Student: The target is kinesin light chain from Triparma, possibly a single domain of it.

Target sequence: MGYNELRSCKGKRGRVRNRLHVREAFGEENVVTLNTLNQLGCRLQENGELEESRKVKERCLAGQERVLGEDHKDTLATVMNLGAVYHELEDYEKALEYYERALKGYEKTLGRTHPSTLDTVMNIATVYMDGLKDFGKAE

Starting nanobody sequence: EVQLVESGGGLVQTGGSLRLSCTASGSILSFGAMGWYRQVPGTQYELVAGIAIFDIISYEDSVKGRFTISRDNAKNTLYLQMNSLKPEDTGMYYCAGRNRRTLKVSWGQGTQVTVSS

This is the structural model for those sequences.
């Protein structure tokens, strides 16, 4: 299994509550709030709080789409990250939906051989493989 | 729904080889991944080899270097070449495929592989 996680976000554990407060004070659509939501979503994912990470990242994505556009590098990174969160939640249908959207965007903006495009290809293949592995264990 | 039919199982001595085939009733390109499961009596099903879109291949550690998964898209057939067989490889082998669109898994009725000492 040669699956690599791309677009991992970074953040500090002791700042999670403060970053959420800043988001509420400035609204969801300015650039500072969007960057804070992205970092909060990644921090929640790192802590294993996958459902909350999903909610925060979906809010971030909606704002990025309006402010930056659907093909902006930051928007596509959030799409990819949502695919990864759904993948960890074992919601393979949603994971594929987001990964395929990211693939389309990366192919269009970066080309078929760009590392981000190739990592998305690997992620898609891994979802299908993980589904087979999980199915066998459930039988 | 695409049906999968396995063949090629049988009795073989330790160190021997078998080639399993899995023929689909439709295009195997409809699957996001296909693979071979093995069930040793009294155990869970184990995915011993899988092949996904973009030719991403995975093997269980115990078969690496001995088993080779491949497919022929024109013949809609998945293969498992099993070399250097051991008694521990004895079991019922199943072909399976996960549909790209629906994510449902189709699988066949299995073919028995028995490896004697």
């Amino acid at each position: 299994m040669g699956y690599n996680e791309l677009r991992s976000c970074k953040g500090k554990r002791g700042r999670v509550r403060n970053r959420l407060h800043v988001r509420e004070a400035f609204g969801e659509e300015n650039v500072v709030t969007l960057n804070t939501l992205n970092q909060l979503g990644c921090r929640l994912q790192e802590n294993g709080e996958l459902e909350e990470s999903r909610k925060v990242k979906e809010r971030c994505l909606a704002g990025q789409e309006r402010v930056l556009g659907e093909d902006h590098k930051d928007t596509l990174a959030t799409v990819m990250n949502l695919g990864a969160v759904y993948h960890e939640l074992e919601d393979y249908e949603k994971a594929l939906e987001y990964y395929e959207r990211a693939l389309k965007g990366y192919e269009k903006t970066l080309g078929r051989t760009h590392p981000s495009t190739l990592d998305t290809v690997m992620n898609i293949a891994t979802v299908y493989m993980d589904g087979l592995k999980d199915f066998g264990k459930a039988e | 729904e695409v049906q999968l039919v396995e063949s090629g199982g049988g009795l073989v001595q330790t160190g021997g080889s078998l080639r399993l085939s899995c023929t689909a009733s439709g295009s195997i390109l409809s699957f996001g991944a296909m693979g071979w499961y093995r069930q040793v009596p009294g155990t869970q099903y184990e995915l011993v080899a899988g092949i996904a879109i973009f030719d991403i291949i995975s093997y269980e550690d115990s078969v690496k270097g001995r088993f080779t998964i491949s497919r022929d898209n024109a013949k809609n057939t998945l293969y498992l070449q099993m070399n250097s067989l051991k008694p521990e490889d004895t079991g019922m082998y199943y072909c399976a495929g996960r549909n790209r669109r629906t994510l449902k898994v189709s699988w066949g009725q299995g073919t028995q592989v028995t490896v004697s000492s």

Tutor: Every structure and every effect on binding discussed here comes from a computational prediction, and none is measured.

Student: With each chain numbered sequentially, the first trial makes A33G, G35Q, R100T and L103T in the nanobody. What happens?

Tutor: Originally, A33 rests against target Y128 and L132, and G35 grazes L132. R100 contacts Y128 and hydrogen-bonds to it through its own backbone, while L103 meets target Y92, E93 and Y128. The variant is strongly disfavored by the calculation and has no reliable placement. No single change can be blamed, and the starting design remains the parent.

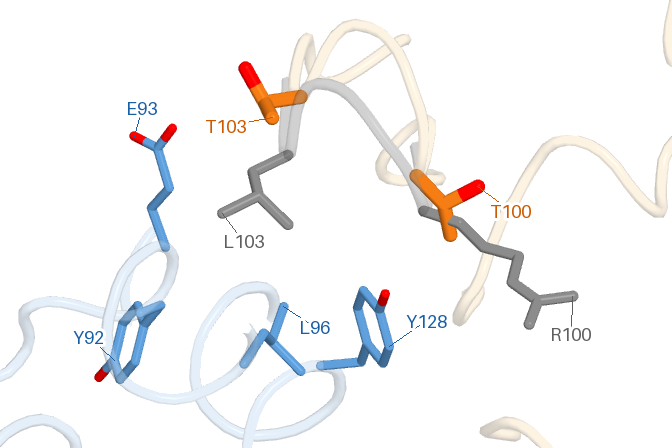
L103T and R100T, overlaid on the parent's pose near target Y92, E93, L96 and Y128, with old side chains gray, new ones orange and target residues blue. Only one of the repeated predictions is pictured each time, with dashes for its possible hydrogen bonds; the text follows the consensus of the predictions, so the two can differ.

Student: What about G32S, I53L, A96N and R100T?

Tutor: G32 and A96 just brush target Y128 and L132, respectively. I53 in CDR2 lies against target I124 and Y128, and R100 bonds to Y128. Computed binding drops sharply, leaving the pose too uncertain to explain why.

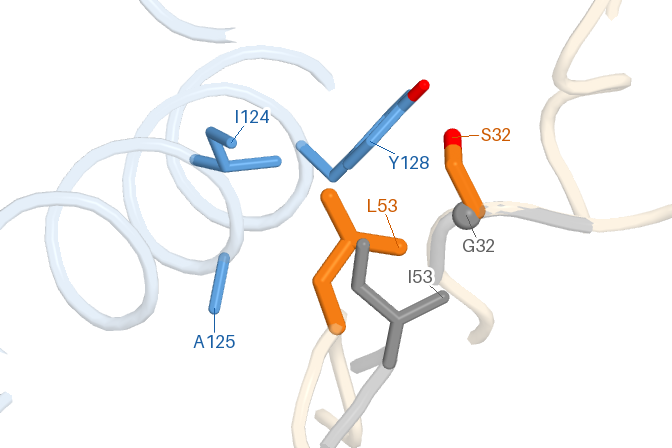
I53L and G32S, overlaid on the parent's pose beside target I124, A125 and Y128.

Student: And G32L, A33M, I53M and F54Y together?

Tutor: The first three positions border target Y128, while F54 touches target V121. This is a far poorer predicted binder, with no dependable pose. Larger CDR1 side chains may crowd the target helix, though the changes are not separated here.

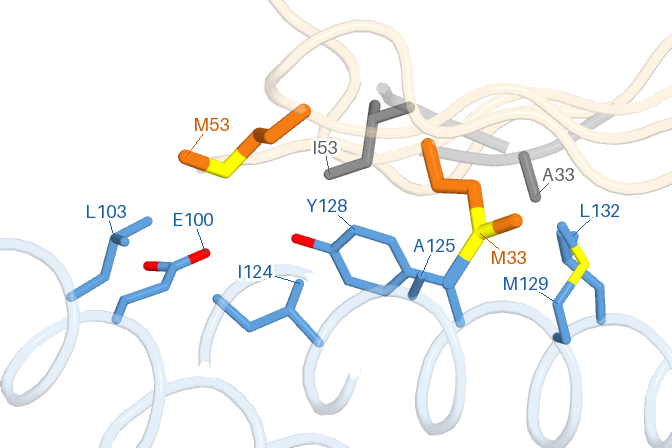
A33M and I53M, with target residues including I124, A125, Y128 and L132.

Student: How does the combination G32A, R98I, R100A and V105I fare?

Tutor: In CDR3, R98 contacts target Y92, G131 and L132, and V105 contacts L132 and F135. G32 and R100 adjoin target Y128. The combination is predicted to improve binding and becomes the parent. A32 and I98 now lean on Y128, and I98 keeps G131 and L132. A100 retains the backbone hydrogen bond, while I105 touches only F135. Isoleucine may suit this largely nonpolar patch better than arginine, but no change can take individual credit.

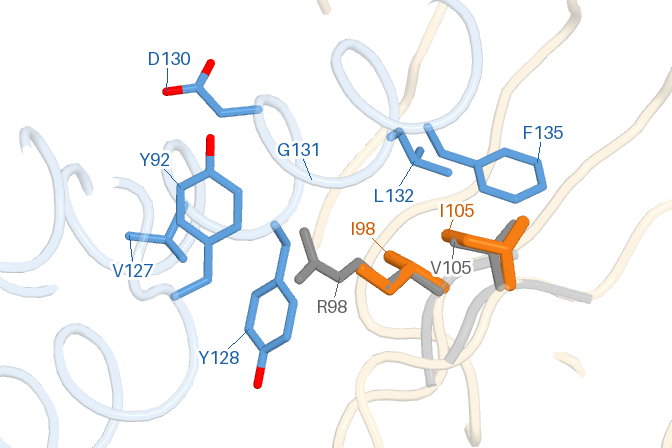
R98I and V105I, with target residues including Y92, Y128, G131, L132 and F135.

Student: What does A32L do on its own?

Tutor: The methyl group of A32 sits against target Y128. With leucine, computed binding falls steeply and the nanobody cannot be placed reliably. There is probably too little room beside that ring.

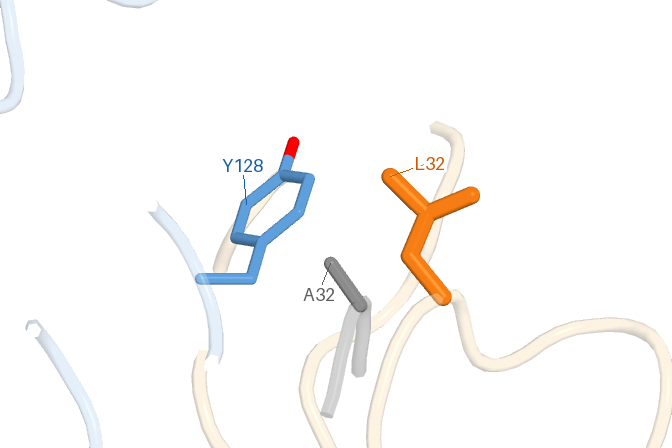
A32L beside target Y128.

Student: And going smaller, with A32G?

Tutor: This removes the same methyl from against target Y128. It is favored by the calculation and is carried forward. The restored glycine hardly reaches Y128, but binder A100 now settles against the ring. Perhaps leaving space in CDR1 lets CDR3 fit more closely.

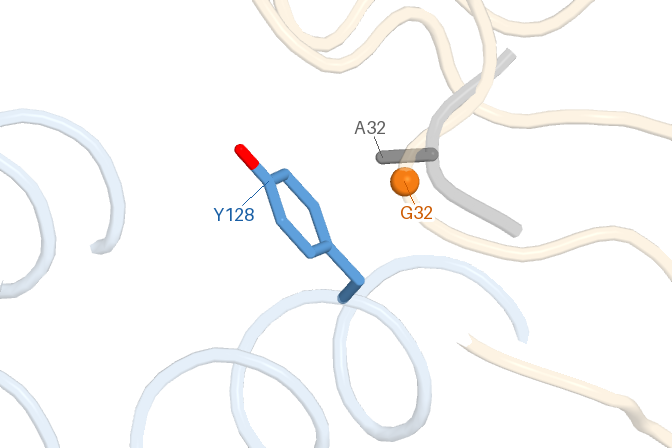
A32G beside target Y128.

Student: What is the effect of I98Q?

Tutor: I98 lies across target Y128, G131 and L132. Predicted binding is about the same, so the parent keeps isoleucine. Glutamine loses Y128, while binder Y45 gains a backbone-to-backbone hydrogen bond with target G136, and binder L47 reaches L132. These gains may offset the loss.

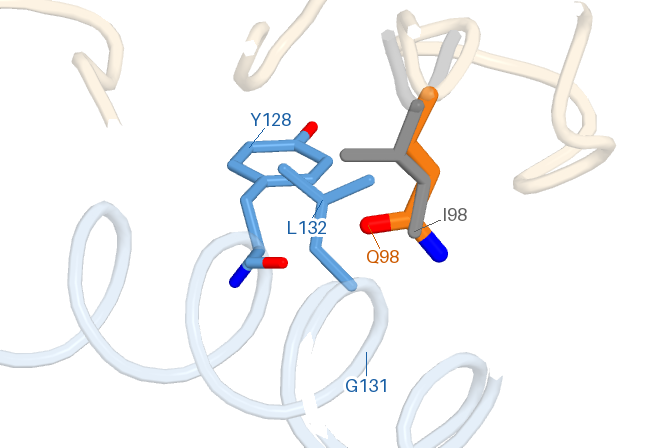
I98Q with target Y128, G131 and L132.

Student: The next trial combines G32N, M34G, I56L and A100Y. How does it do?

Tutor: G32 and M34 skim target Y128 and L132, respectively, I56 contacts target M122 and A125, and A100 rests on Y128. The set is predicted to impair binding severely. Yet N32 hydrogen-bonds to Y128, L56 adds target T126 and M129, and the framework gains hydrogen bonds to target K133. Against that, Y100 keeps only the backbone bond, and binder Y45, A52 and I53 lose contact with target G136, A125 and I124, respectively. The loops may be displaced, and removing the normally buried M34 could loosen the fold.

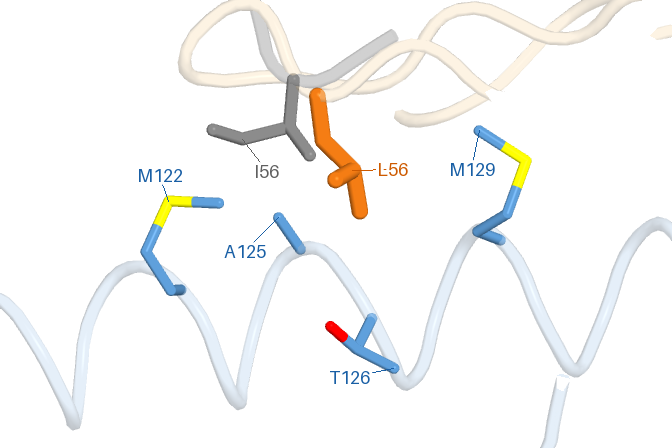
I56L with target M122, A125, T126 and M129.

Student: What about A100S alone?

Tutor: A100 touches target Y128 and bonds to it through the backbone. Computed binding is essentially unchanged, and alanine stays. Serine preserves both interactions, presumably because it is also small and the bond needs no particular side chain.

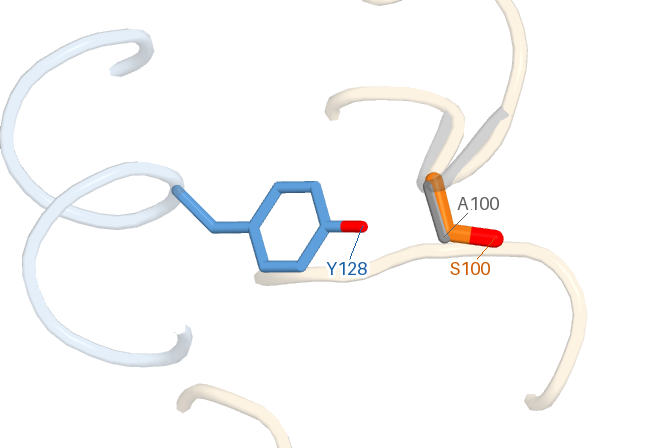
A100S beside target Y128.

Student: And G32S alone?

Tutor: G32 makes only glancing contact with target Y128. The serine variant is a much poorer predicted binder. S32 presses on Y128, while binder I98 loses target G131. Since glycine also outperforms alanine, and leucine fares badly, this position seems to need either empty space or glycine's backbone flexibility.

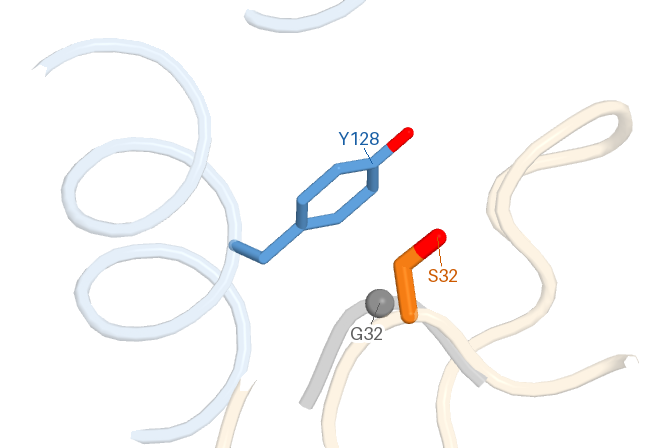
G32S beside target Y128.

Student: What happens with G50F, in CDR2?

Tutor: G50 scarcely reaches target M129. The change is disfavored by the calculation. The new ring does contact M129, but binder S58 loses its own contact there, and binder Y45 loses target G136. The added bulk appears to displace existing interactions.

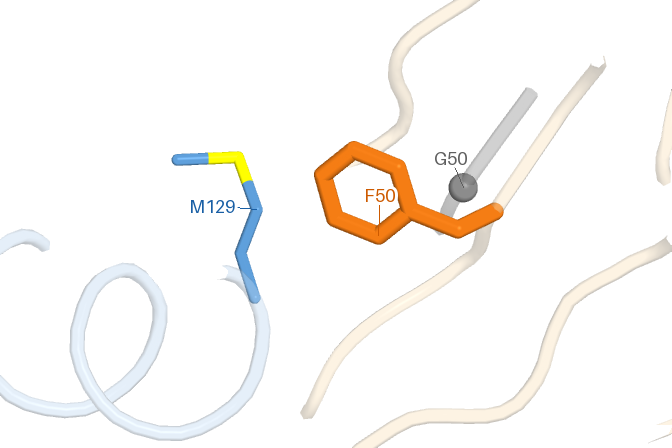
G50F beside target M129.

Student: How about I105V?

Tutor: I105 rests against target F135. Computed binding goes up, and this becomes the parent. The restored valine touches both target L132 and F135, and binder Y45 gains a backbone-to-backbone hydrogen bond with target G136. Being one carbon smaller may let it nestle closer.

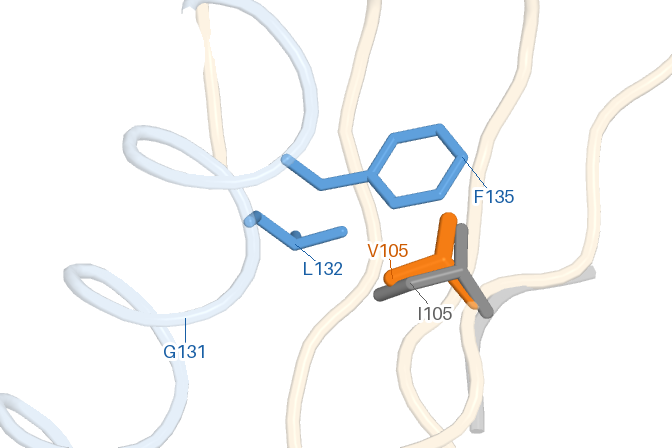
I105V with target G131, L132 and F135.

Student: What does V105Y do at that position?

Tutor: V105 bridges target L132 and F135. Tyrosine is predicted to impair binding. It keeps F135 and hydrogen-bonds to the backbone of target G131, but gives up L132, and binder I98 loses G131. The large ring probably intrudes on its neighbor's place.

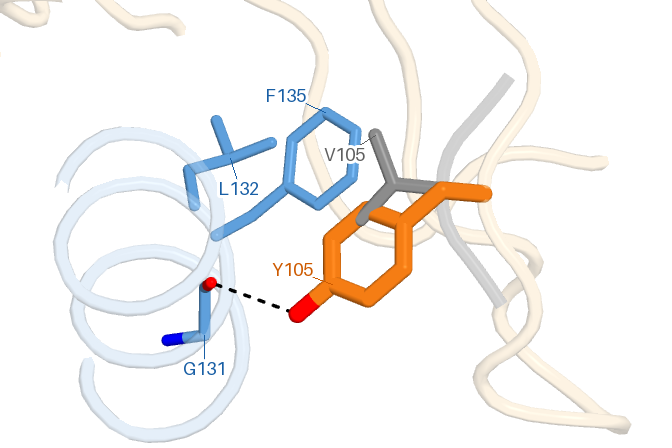
V105Y with target G131, L132 and F135.

Student: And V105S?

Tutor: Again the starting point is valine against target L132 and F135. The variant is a poorer predicted binder. Serine retains only F135. Binder Y37 gains hydrogen bonds to the target backbone but stops nestling against L132, and binder Y45 loses its hold on target G136. Taken with isoleucine and tyrosine, this suggests that the site prefers a nonpolar group of valine's size.

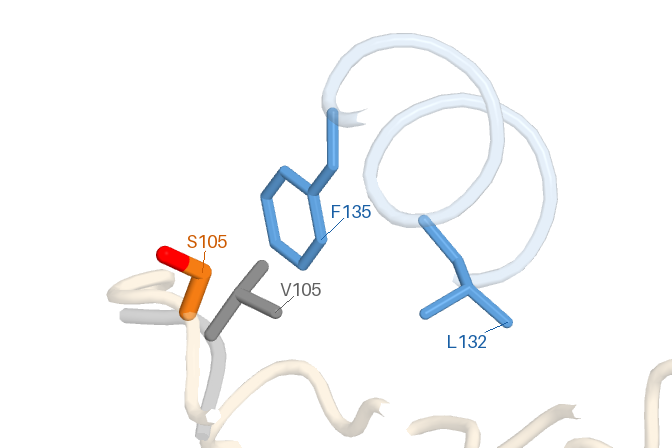
V105S with target L132 and F135.

Student: What comes of G50H, I56L, I98K and N99T?

Tutor: G50 and N99 lightly touch target M129 and Y128, respectively. I56 covers target M122 and A125, and I98 spans Y128, G131 and L132. The calculation heavily disfavors the set and gives no trustworthy pose. Bulk at binder position 50 or charge at 98 could contribute, but neither is isolated here.

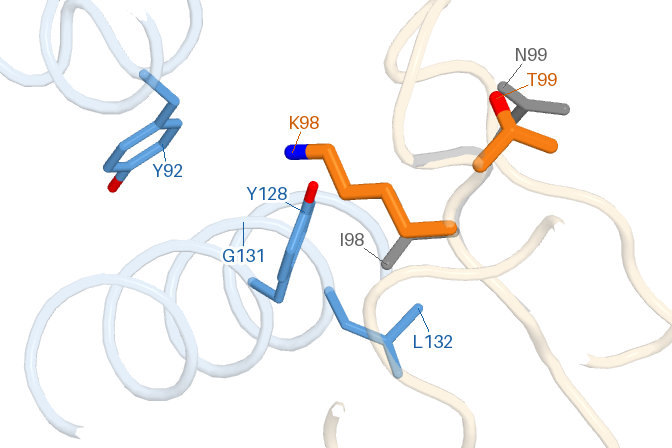
I98K and N99T with target Y92, Y128, G131 and L132.

Student: And G32S, I51L, I98G and L103Y?

Tutor: G32 grazes target Y128, and I51 grazes target M129. I98 lies on Y128, G131 and L132, while L103 meets target Y92, E93, L96 and Y128. Computed binding goes far down, with no credible pose to inspect. G32S is very costly alone and might be enough to account for this, so little can be said about the other changes.

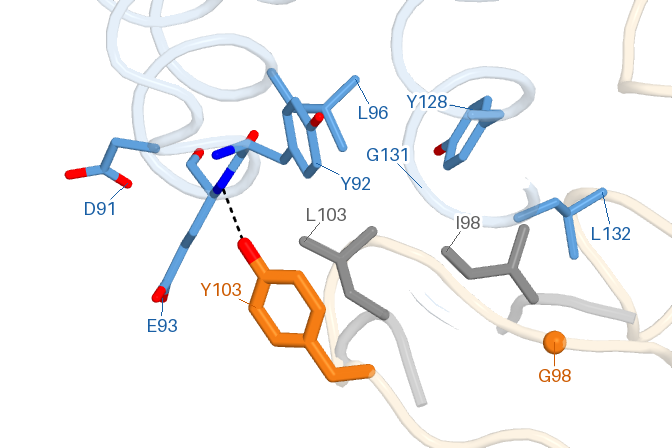
L103Y and I98G, with target residues including Y92, E93, L96, Y128 and L132.

Student: Which design comes out best overall?

Tutor: The parent that emerges from I105V: EVQLVESGGGLVQTGGSLRLSCTASGSILSFGAMGWYRQVPGTQYELVAGIAIFDIISYEDSVKGRFTISRDNAKNTLYLQMNSLKPEDTGMYYCAGINARTLKVSWGQGTQVTVSS

It is a far better predicted binder than the starting design, and its interface is modelled with confidence. With binder positions 32 and 105 restored, it differs only by R98I and R100A. Those changes arrive together, so their separate contributions are unknown.

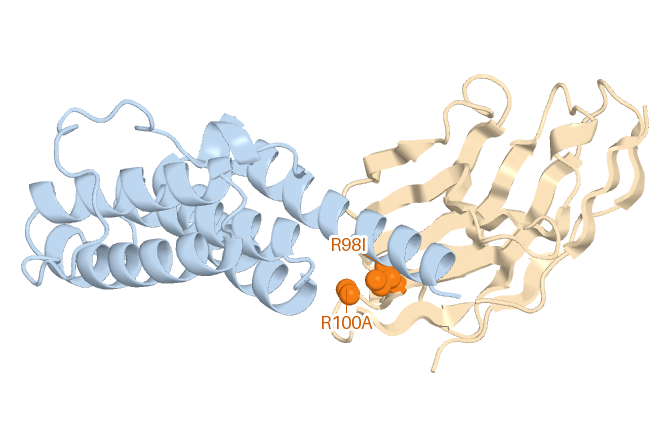
The whole final complex, with the target pale blue, the binder pale orange, and the R98I and R100A side chains as orange spheres.

Student: So what does this target want from a binder?

Tutor: The predictions favor a close, mostly nonpolar fit around target Y128, L132 and F135. In the binder's CDR3, that means isoleucine at 98, with glutamine about as good, and alanine or serine at 100, whose backbone bonds to Y128. Valine is preferred at 105 over isoleucine, tyrosine or serine.

The best model also keeps binder A33 and L103 against Y128, and binder A52, I53, F54, I56 and S58 along the target stretch from V121 to M129. Framework residues Y37, Q44 and Y45 hydrogen-bond to the target backbone, while L47 and W107 add nonpolar contact. None of these is varied alone, so their ideal side chains remain open.

The predictions favor keeping glycine at binder position 32 and avoiding a bulky ring at 50 or 105. They also caution against adding a contact or hydrogen bond when it costs neighboring residues their fit.